Redesigning a nanobody against a DUF86 domain-containing protein

The target, a DUF86 domain-containing protein: MSVERLNVYLQDIRQVASETIDFVQRNTKDEFLADLVRQRAVAMNLLIIGETTARIMEEFPAFVADFPDIPWVKMRGMRNRIAHGYMSINLETVWDTTQTAIPDLLDKLSLLHNWHAQGE

The starting nanobody: EVQLVESGGRLVRTGGSLRLSCAASGLDLQYFTMSWFRQAPGKEREVVADINSNGGTTWHADFVKGRFTISRDNAKNTVYLQMNSLKPEDTAVYYCARPRGTNRGTYAHWGQGTQVTVSS

Co-folded model of the target and the binder:
């Protein structure tokens, strides 16, 4: 069922966003910039969010249109920022994303309980 | 609507123990860091403890370290504060709160508070 698949995507984004916040909780920026393993774990999670967002935008355009406050385009574009070029990741942008965009995304997703597809 | 409801506050003797509960509705706590705060008469609110979304990482303020323990039961959508070796200085209204990000600068939701009074 397409509603079931949308709910799986949304649950995946919530889970991965929650993990991302947990990975950097209690870090200072300087501690994060010195921790390669944590940097890679966070970067992977941001790529997952971007890929899952791209699938939502492709498969469920009506849902996306109904919730314009969710930064769909920004989240989809995360893949290009993270994997752009050979081994080129802007760790400042990654850090800023964990402090602002990811908590904001979780807040906005927390308001989506009870959604179901309409008007197909 | 999101509601956080604290309970368990009461009068206890110095050296006594008490467990506070914070039950949530309208929000699935498993995706969020949760915090306990307290506010004594004439003082500003101060953070007491934090717990990450899965309960694997906790933080306690120095003035309660070793005496208070934050925990959570995500299946019950509830966060707890176990308070041992209580002192008169612990007298305060205790609040649970959901931080908006990875630090405690901004909070999205607050409970109404529960009064803890520690007598000499």
């Amino acid at each position: 069922m397409s509603v079931e698949r949308l709910n799986v995507y949304l649950q995946d984004i919530r889970q991965v966003a929650s993990e991302t916040i947990d990975f950097v909780q209690r870090n200072t920026k300087d501690e994060f910039l010195a921790d390669l393993v944590r940097q890679r774990a966070v970067a992977m999670n941001l790529l997952i969010i971007g890929e899952t967002t791209a699938r939502i935008m492709e498969e469920f355009p009506a849902f996306v249109a109904d919730f314009p406050d969710i930064p769909w385009v920004k989240m989809r574009g995360m893949r290009n920022r993270i994997a752009h070029g050979y081994m080129s990741i802007n760790l400042e942008t990654v850090w800023d994303t964990t402090q602002t965009a990811i908590p904001d995304l979780l807040d906005k997703l927390s308001l989506l309980h009870n959604w179901h597809a309409q008007g197909e | 609507e999101v509601q956080l409801v604290e309970s368990g506050g009461r009068l206890v003797r110095t050296g006594g123990s008490l467990r506070l509960s914070c039950a949530a509705s309208g929000l699935d706590l498993q995706y969020f860091t949760m915090s306990w705060f307290r506010q004594a008469p004439g003082k500003e609110r101060e953070v007491v403890a934090d717990i990450n979304s899965n309960g694997g990482t906790t933080w306690h303020a120095d003035f309660v370290k070793g005496r208070f323990t934050i925990s959570r039961d995500n299946a019950k959508n509830t966060v707890y504060l176990q308070m041992n070796s209580l002192k008169p200085e612990d007298t305060a209204v205790y609040y649970c709160a959901r931080p908006r990000g990875t630090n405690r600068g901004t909070y999205a939701h607050w409970g109404q508070g529960t009064q803890v009074t520690v007598s000499s």

The site spanned two helical stretches of the target, Q11 to V24 and W95 to N114, and a loop carrying Q25, R26 and N27. All structures and shifts in binding described here came from computation, not experiment. Numbering is sequential along each chain and follows no antibody scheme.

In the binder's CDR1, Y31 lay against target Q11, R14, Q15 and S18, F32 against target L106 and S110, and T33 against target Q25. In CDR2, N52 and S53 met target D22, while D50 and W59 met target R26. In CDR3, R98 and R100 formed salt bridges with target D107, T102 reached target I21 and Q99, and R104 sat near target R26.

The first design combined D50E in CDR2 with T102A in CDR3, and the modelled interface improved. E50 kept the salt bridge to target R26 and added a hydrogen bond to target Q25, plausibly through its longer reach. The threonine had rested on target I21 and hydrogen-bonded to target Q99, whereas the smaller alanine settled against target V24 and Q25. Neither substitution could be credited alone, and both entered the running best.

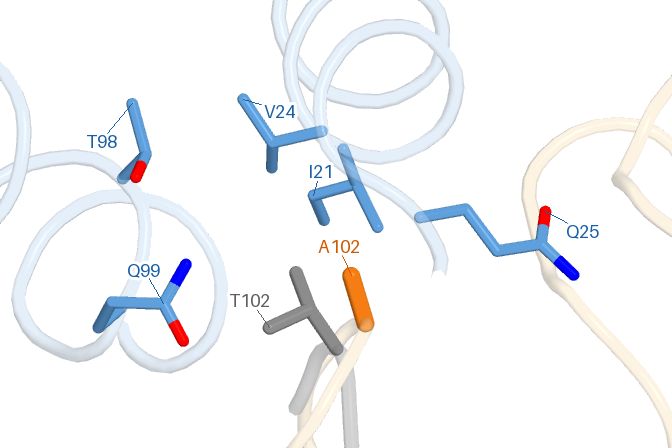
T102A, with the old side chain in gray, the new one in orange, and target residues including I21, V24, Q25 and Q99 in blue. Each close-up shows one of several predicted models, with close polar atoms joined by dashes; the discussion ignores those that don't recur across predictions.

G26H in CDR1 and G101Q in CDR3 made a design far less likely to bind, by the model. The glycines had only grazed target S110 and P103, respectively, and the new design could not be placed reliably. Glycine fits tight spaces and unusual backbone angles, so either new side chain may have disturbed its loop.

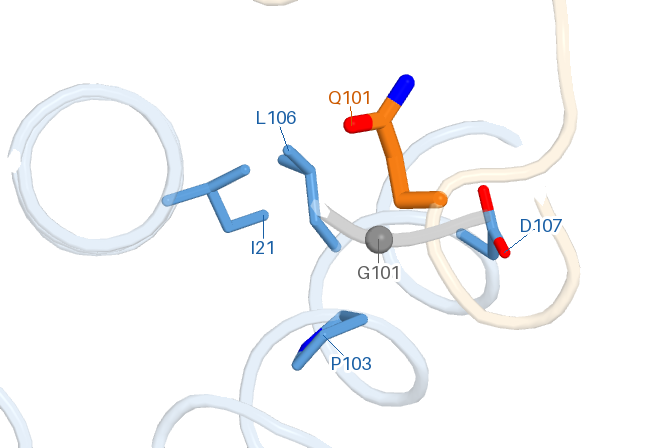
G101Q beside target I21, P103, L106 and D107.

With N52L in CDR2 and R104W in CDR3, predicted binding was sharply reduced. In the running best, N52 rested on target D22 and R104 hydrogen-bonded to the backbone of target Q99. No dependable pose emerged. Hydrophobic replacements may have suited these polar partners poorly, though their effects could not be separated.

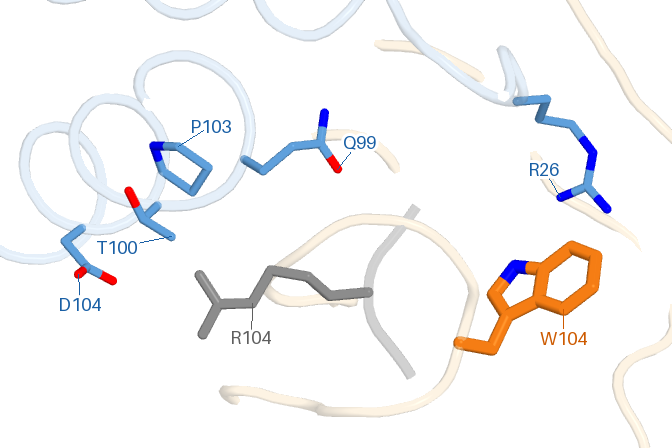
R104W, overlaid on the earlier design's pose, with target R26, Q99, T100, P103 and D104.

The design carrying F32L in CDR1 and I51Q in CDR2 underperformed badly in silico. F32 had leaned on target L106, while I51 only skimmed target Q25. With no convincing complex to inspect, the cause stayed open: leucine offered less hydrophobic surface, and a polar glutamine might have unsettled CDR2.

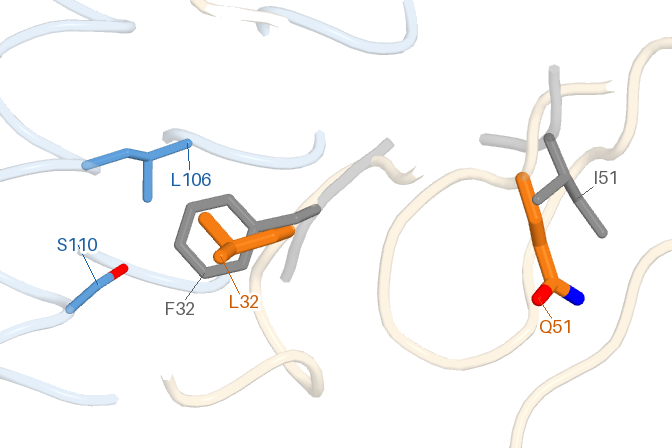
F32L and I51Q, shown with target L106 and S110.

Pairing N52R with N54S, both in CDR2, was expected to hurt greatly. Both asparagines had faced target D22, N52 closely and N54 marginally. An arginine beside an aspartate might look attractive, yet the model found no trustworthy arrangement, perhaps because the long side chain lacked room.

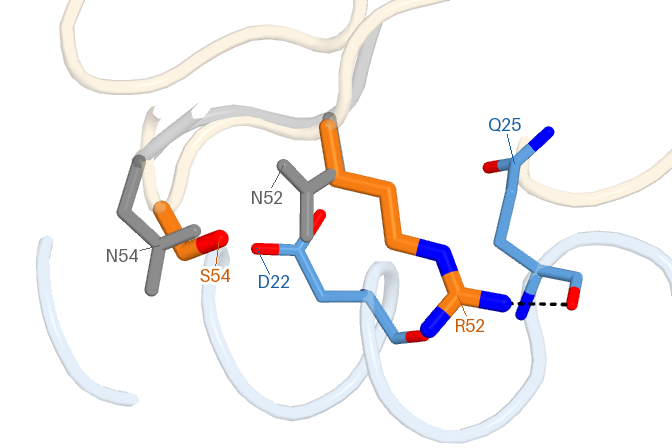
N52R and N54S near target D22 and Q25.

T33I, alone in CDR1, improved predicted binding. In the running best, the threonine made only glancing contact with target D22 and Q25. Isoleucine fitted against target I21 and Q25, suggesting that a larger, nonpolar branched side chain made better use of the hydrophobic surface there. I33 was carried forward with E50 and A102.

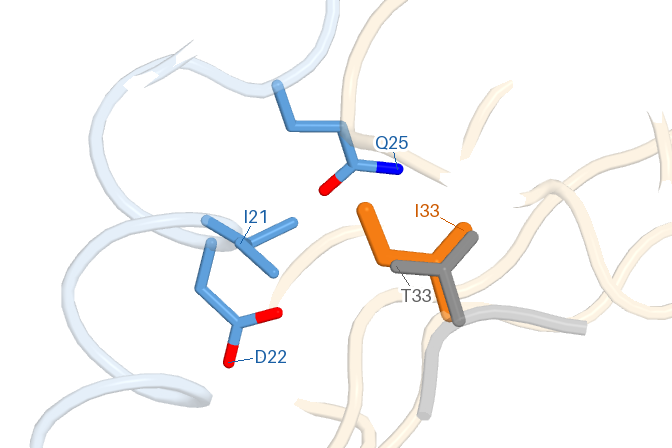
T33I beside target I21, D22 and Q25.

When N52F in CDR2 was joined by N103L in CDR3, the modelled interface deteriorated severely. N52 had lain against target D22, and binder N103 had lightly brushed target V24, R26, N27, W95 and Q99. The design had no reliable pose. Both substitutions put hydrophobic groups into largely polar surroundings, and either could have been responsible.

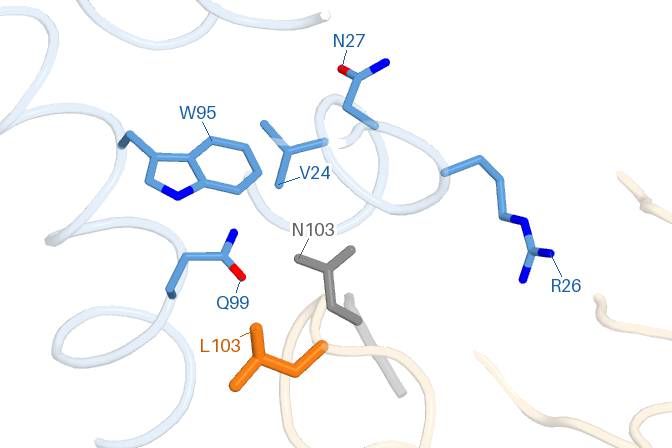
N103L among target V24, R26, N27, W95 and Q99.

The single CDR3 substitution R100H left the nanobody much less likely to bind, by the model. Arginine had formed a salt bridge with target D107. Histidine lay against target P103, D104 and D107 and hydrogen-bonded to both aspartates, but it is mostly uncharged at neutral pH. The added contacts apparently could not replace a positive charge at this acidic patch.

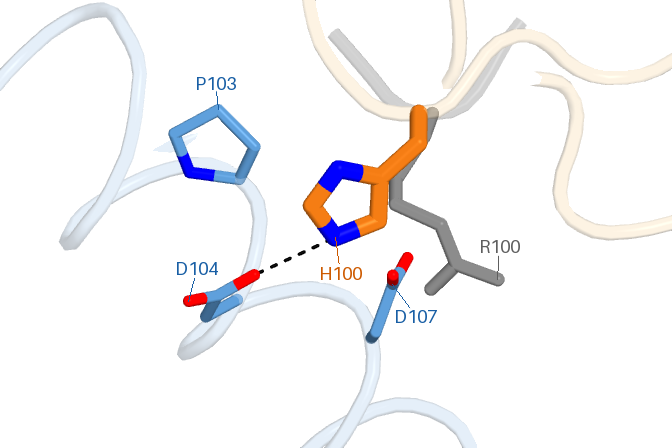
R100H with target P103, D104 and D107.

R98T and R100N, together in CDR3, greatly reduced predicted binding. Each arginine had paired with target D107, and with neutral residues in their places the model could not settle on a complex. This agreed with the R100H result, although it did not establish how much binder R98 mattered by itself.

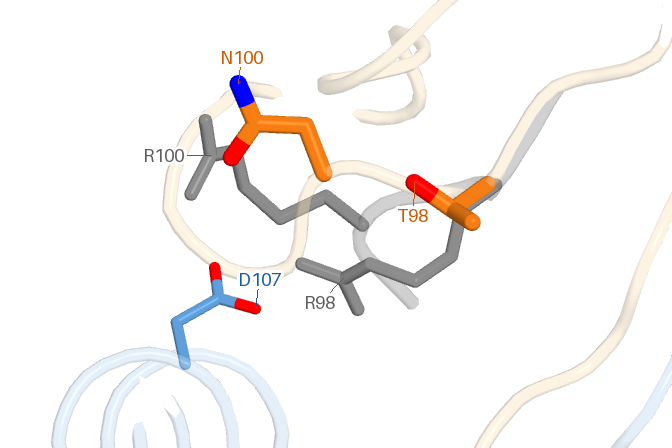
R98T and R100N, overlaid on the earlier design's pose, with target D107.

Next came F32M in CDR1 with R104D in CDR3, which underperformed by a wide margin in silico. Where phenylalanine had pressed on target L106, methionine only grazed target L106 and S110. Binder position 104 had no persistent contact before or after, but A102 lost its packing against target I21 and V24. Looser hydrophobic contact, a CDR3 shifted by the charge reversal, or both could have been the cause.

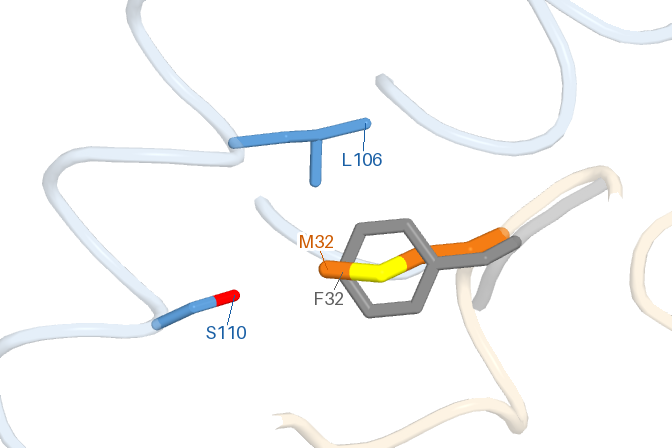
F32M beside target L106 and S110.

G26L and Y31F, both in CDR1, gave a design that outperformed the running best in silico. Binder position 26 stayed peripheral, brushing target H113 as glycine and target H113 and N114 as leucine. F31 gave up the tyrosine's hydrogen bond to target Q11 but lay across target Q11, R14, Q15 and S18, keeping its backbone hydrogen bond to S18. The hydroxyl therefore seemed dispensable, though the gain could not be assigned to either substitution. Both were kept.

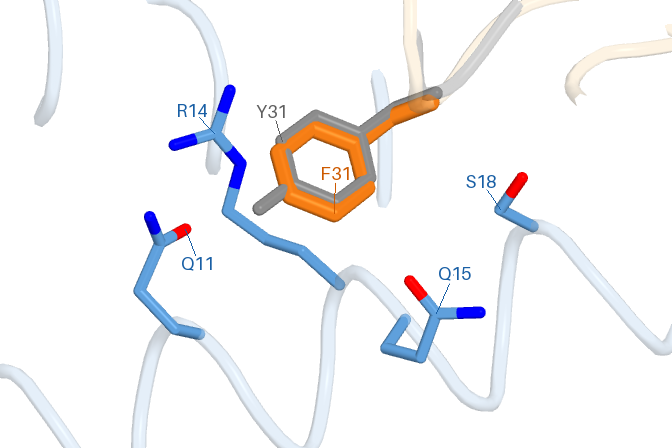
Y31F with target Q11, R14, Q15 and S18.

P99R in CDR3 was expected to hurt. The proline had made no lasting contact, and arginine scarcely reached target Q25. The losses appeared elsewhere: binder I33 came off target I21, and binder E50 lost both its hydrogen bond to target Q25 and its salt bridge to target R26. The rigid proline may have supported a loop shape that let other residues engage.

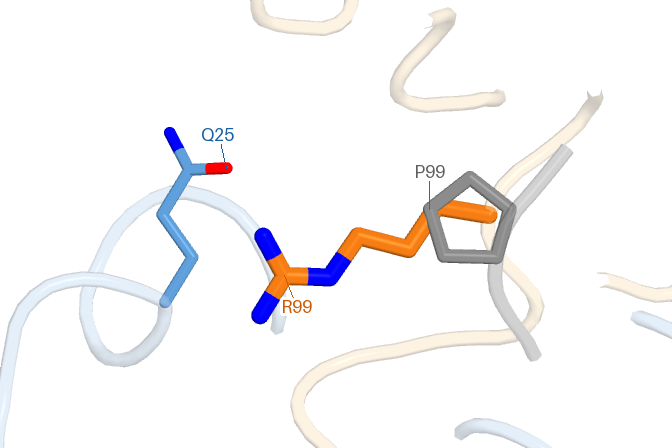
P99R near target Q25.

Predicted binding fell steeply with E50H in CDR2 and R100S in CDR3. E50 had engaged target Q25 and R26, and R100 had paired with target D107. No credible pose remained, plausibly because the design had given up complementary charges at separate parts of the site.

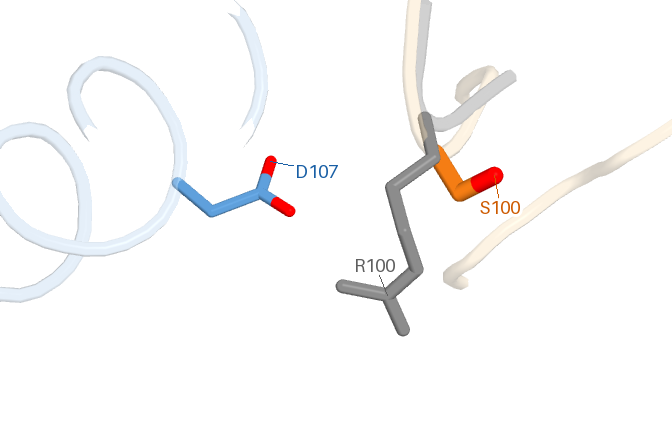
R100S near target D107.

With N52Y in CDR2 and N103F in CDR3, the modelled interface deteriorated markedly. Tyrosine kept the contact with target D22 and extended it to Q25, while binder S53 and N54 gained hydrogen bonds to target S18 and D22, respectively. In the running best, however, N103 now hydrogen-bonded to target Q99 and to the backbone of target V24, R26 and N27. Phenylalanine held no stable contact there, and binder A102 came away from target I21, V24 and Q25. The losses in CDR3 probably outweighed the gains in CDR2.

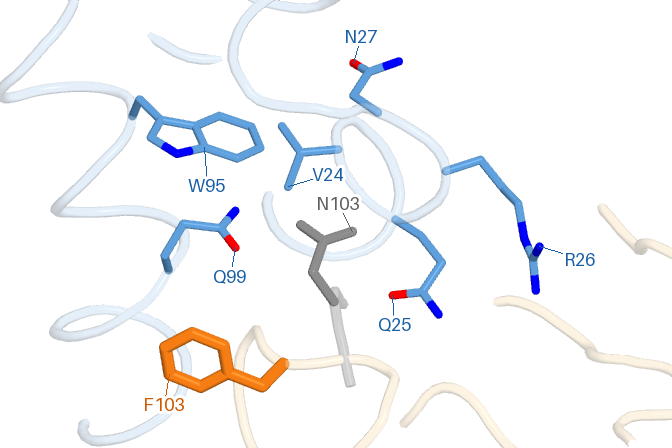
N103F among target V24, Q25, R26, N27, W95 and Q99.

A design with F31E in CDR1 and R100V in CDR3 was far less likely to bind, by the model. It removed both the ring covering target Q11, R14, Q15 and S18 and an arginine paired with target D107, and it could not be positioned with confidence. Since replacing R100 alone had already been costly, this said little about glutamate at binder position 31.

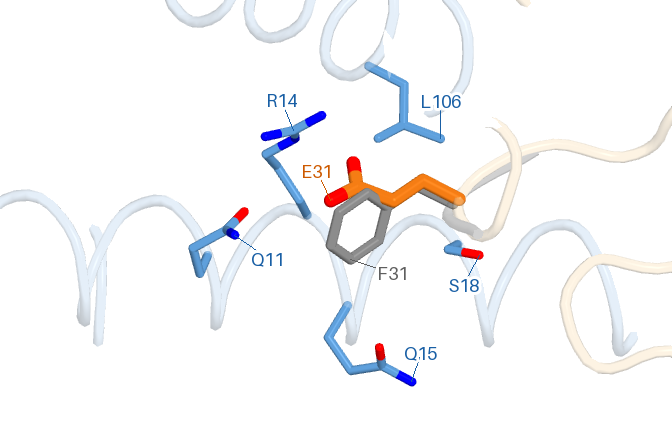
F31E, overlaid on the earlier design's pose, with target Q11, R14, Q15, S18 and L106.

L27Y in CDR1 strongly reduced predicted binding. Leucine had only skimmed target S110, and tyrosine did the same at target H113, so the local contacts did not explain the result. Farther away, binder R100 lost its salt bridge to target D107 and binder A102 left target I21 and Q25, hinting that the larger ring shifted the loops or the whole nanobody.

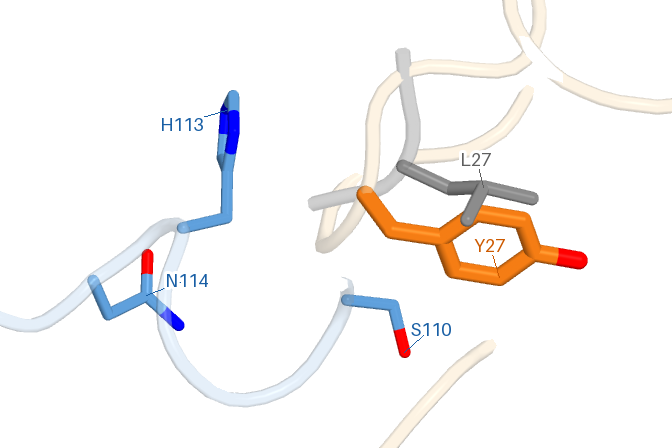
L27Y near target S110, H113 and N114.

The best design overall carried G26L, Y31F, T33I, D50E and T102A. It far outperformed the starting nanobody in silico, and its interface was predicted with confidence.

Its sequence: EVQLVESGGRLVRTGGSLRLSCAASLLDLQFFIMSWFRQAPGKEREVVAEINSNGGTTWHADFVKGRFTISRDNAKNTVYLQMNSLKPEDTAVYYCARPRGANRGTYAHWGQGTQVTVSS

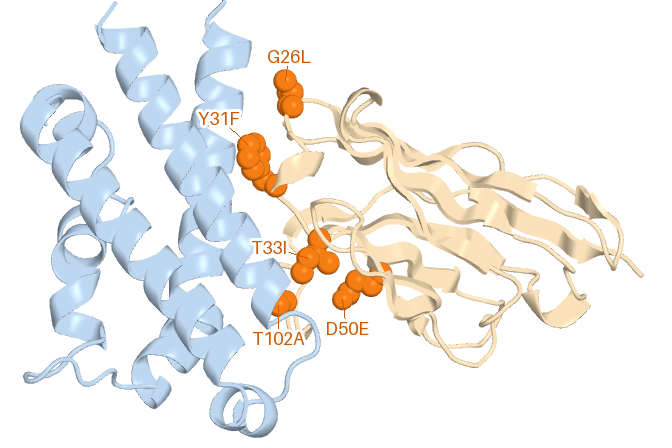
The final complex, with the target in pale blue, the binder in pale orange, and the side chains that differ from the start as orange spheres.

Taken together, the predictions favored a binder that matched the target's charges: arginine at 100, accompanied by R98, facing target D107, and glutamate at 50 facing target Q25 and R26, with binder W59 also resting on that arginine. They favored nonpolar packing as well, with isoleucine at 33 and a small alanine at 102 on the patch formed by target I21, V24 and Q25, an aromatic ring at 31 along target Q11 to S18, and phenylalanine at 32 on target L106. Compact polar residues completed the interface, N52 and S53 at target D22 and N103 at the backbone of the target loop. The evidence was most direct for I33 and R100, since the other preferences rested on paired substitutions or on contacts alone.

The predictions disfavored removing the charge at binder position 100, and every design with a bulkier residue at 52 or a hydrophobic one at 103 fared poorly, though always alongside another substitution. They also argued for caution at binder L27 and P99, which hardly met the target themselves but whose replacement by larger residues disrupted modelled contacts elsewhere.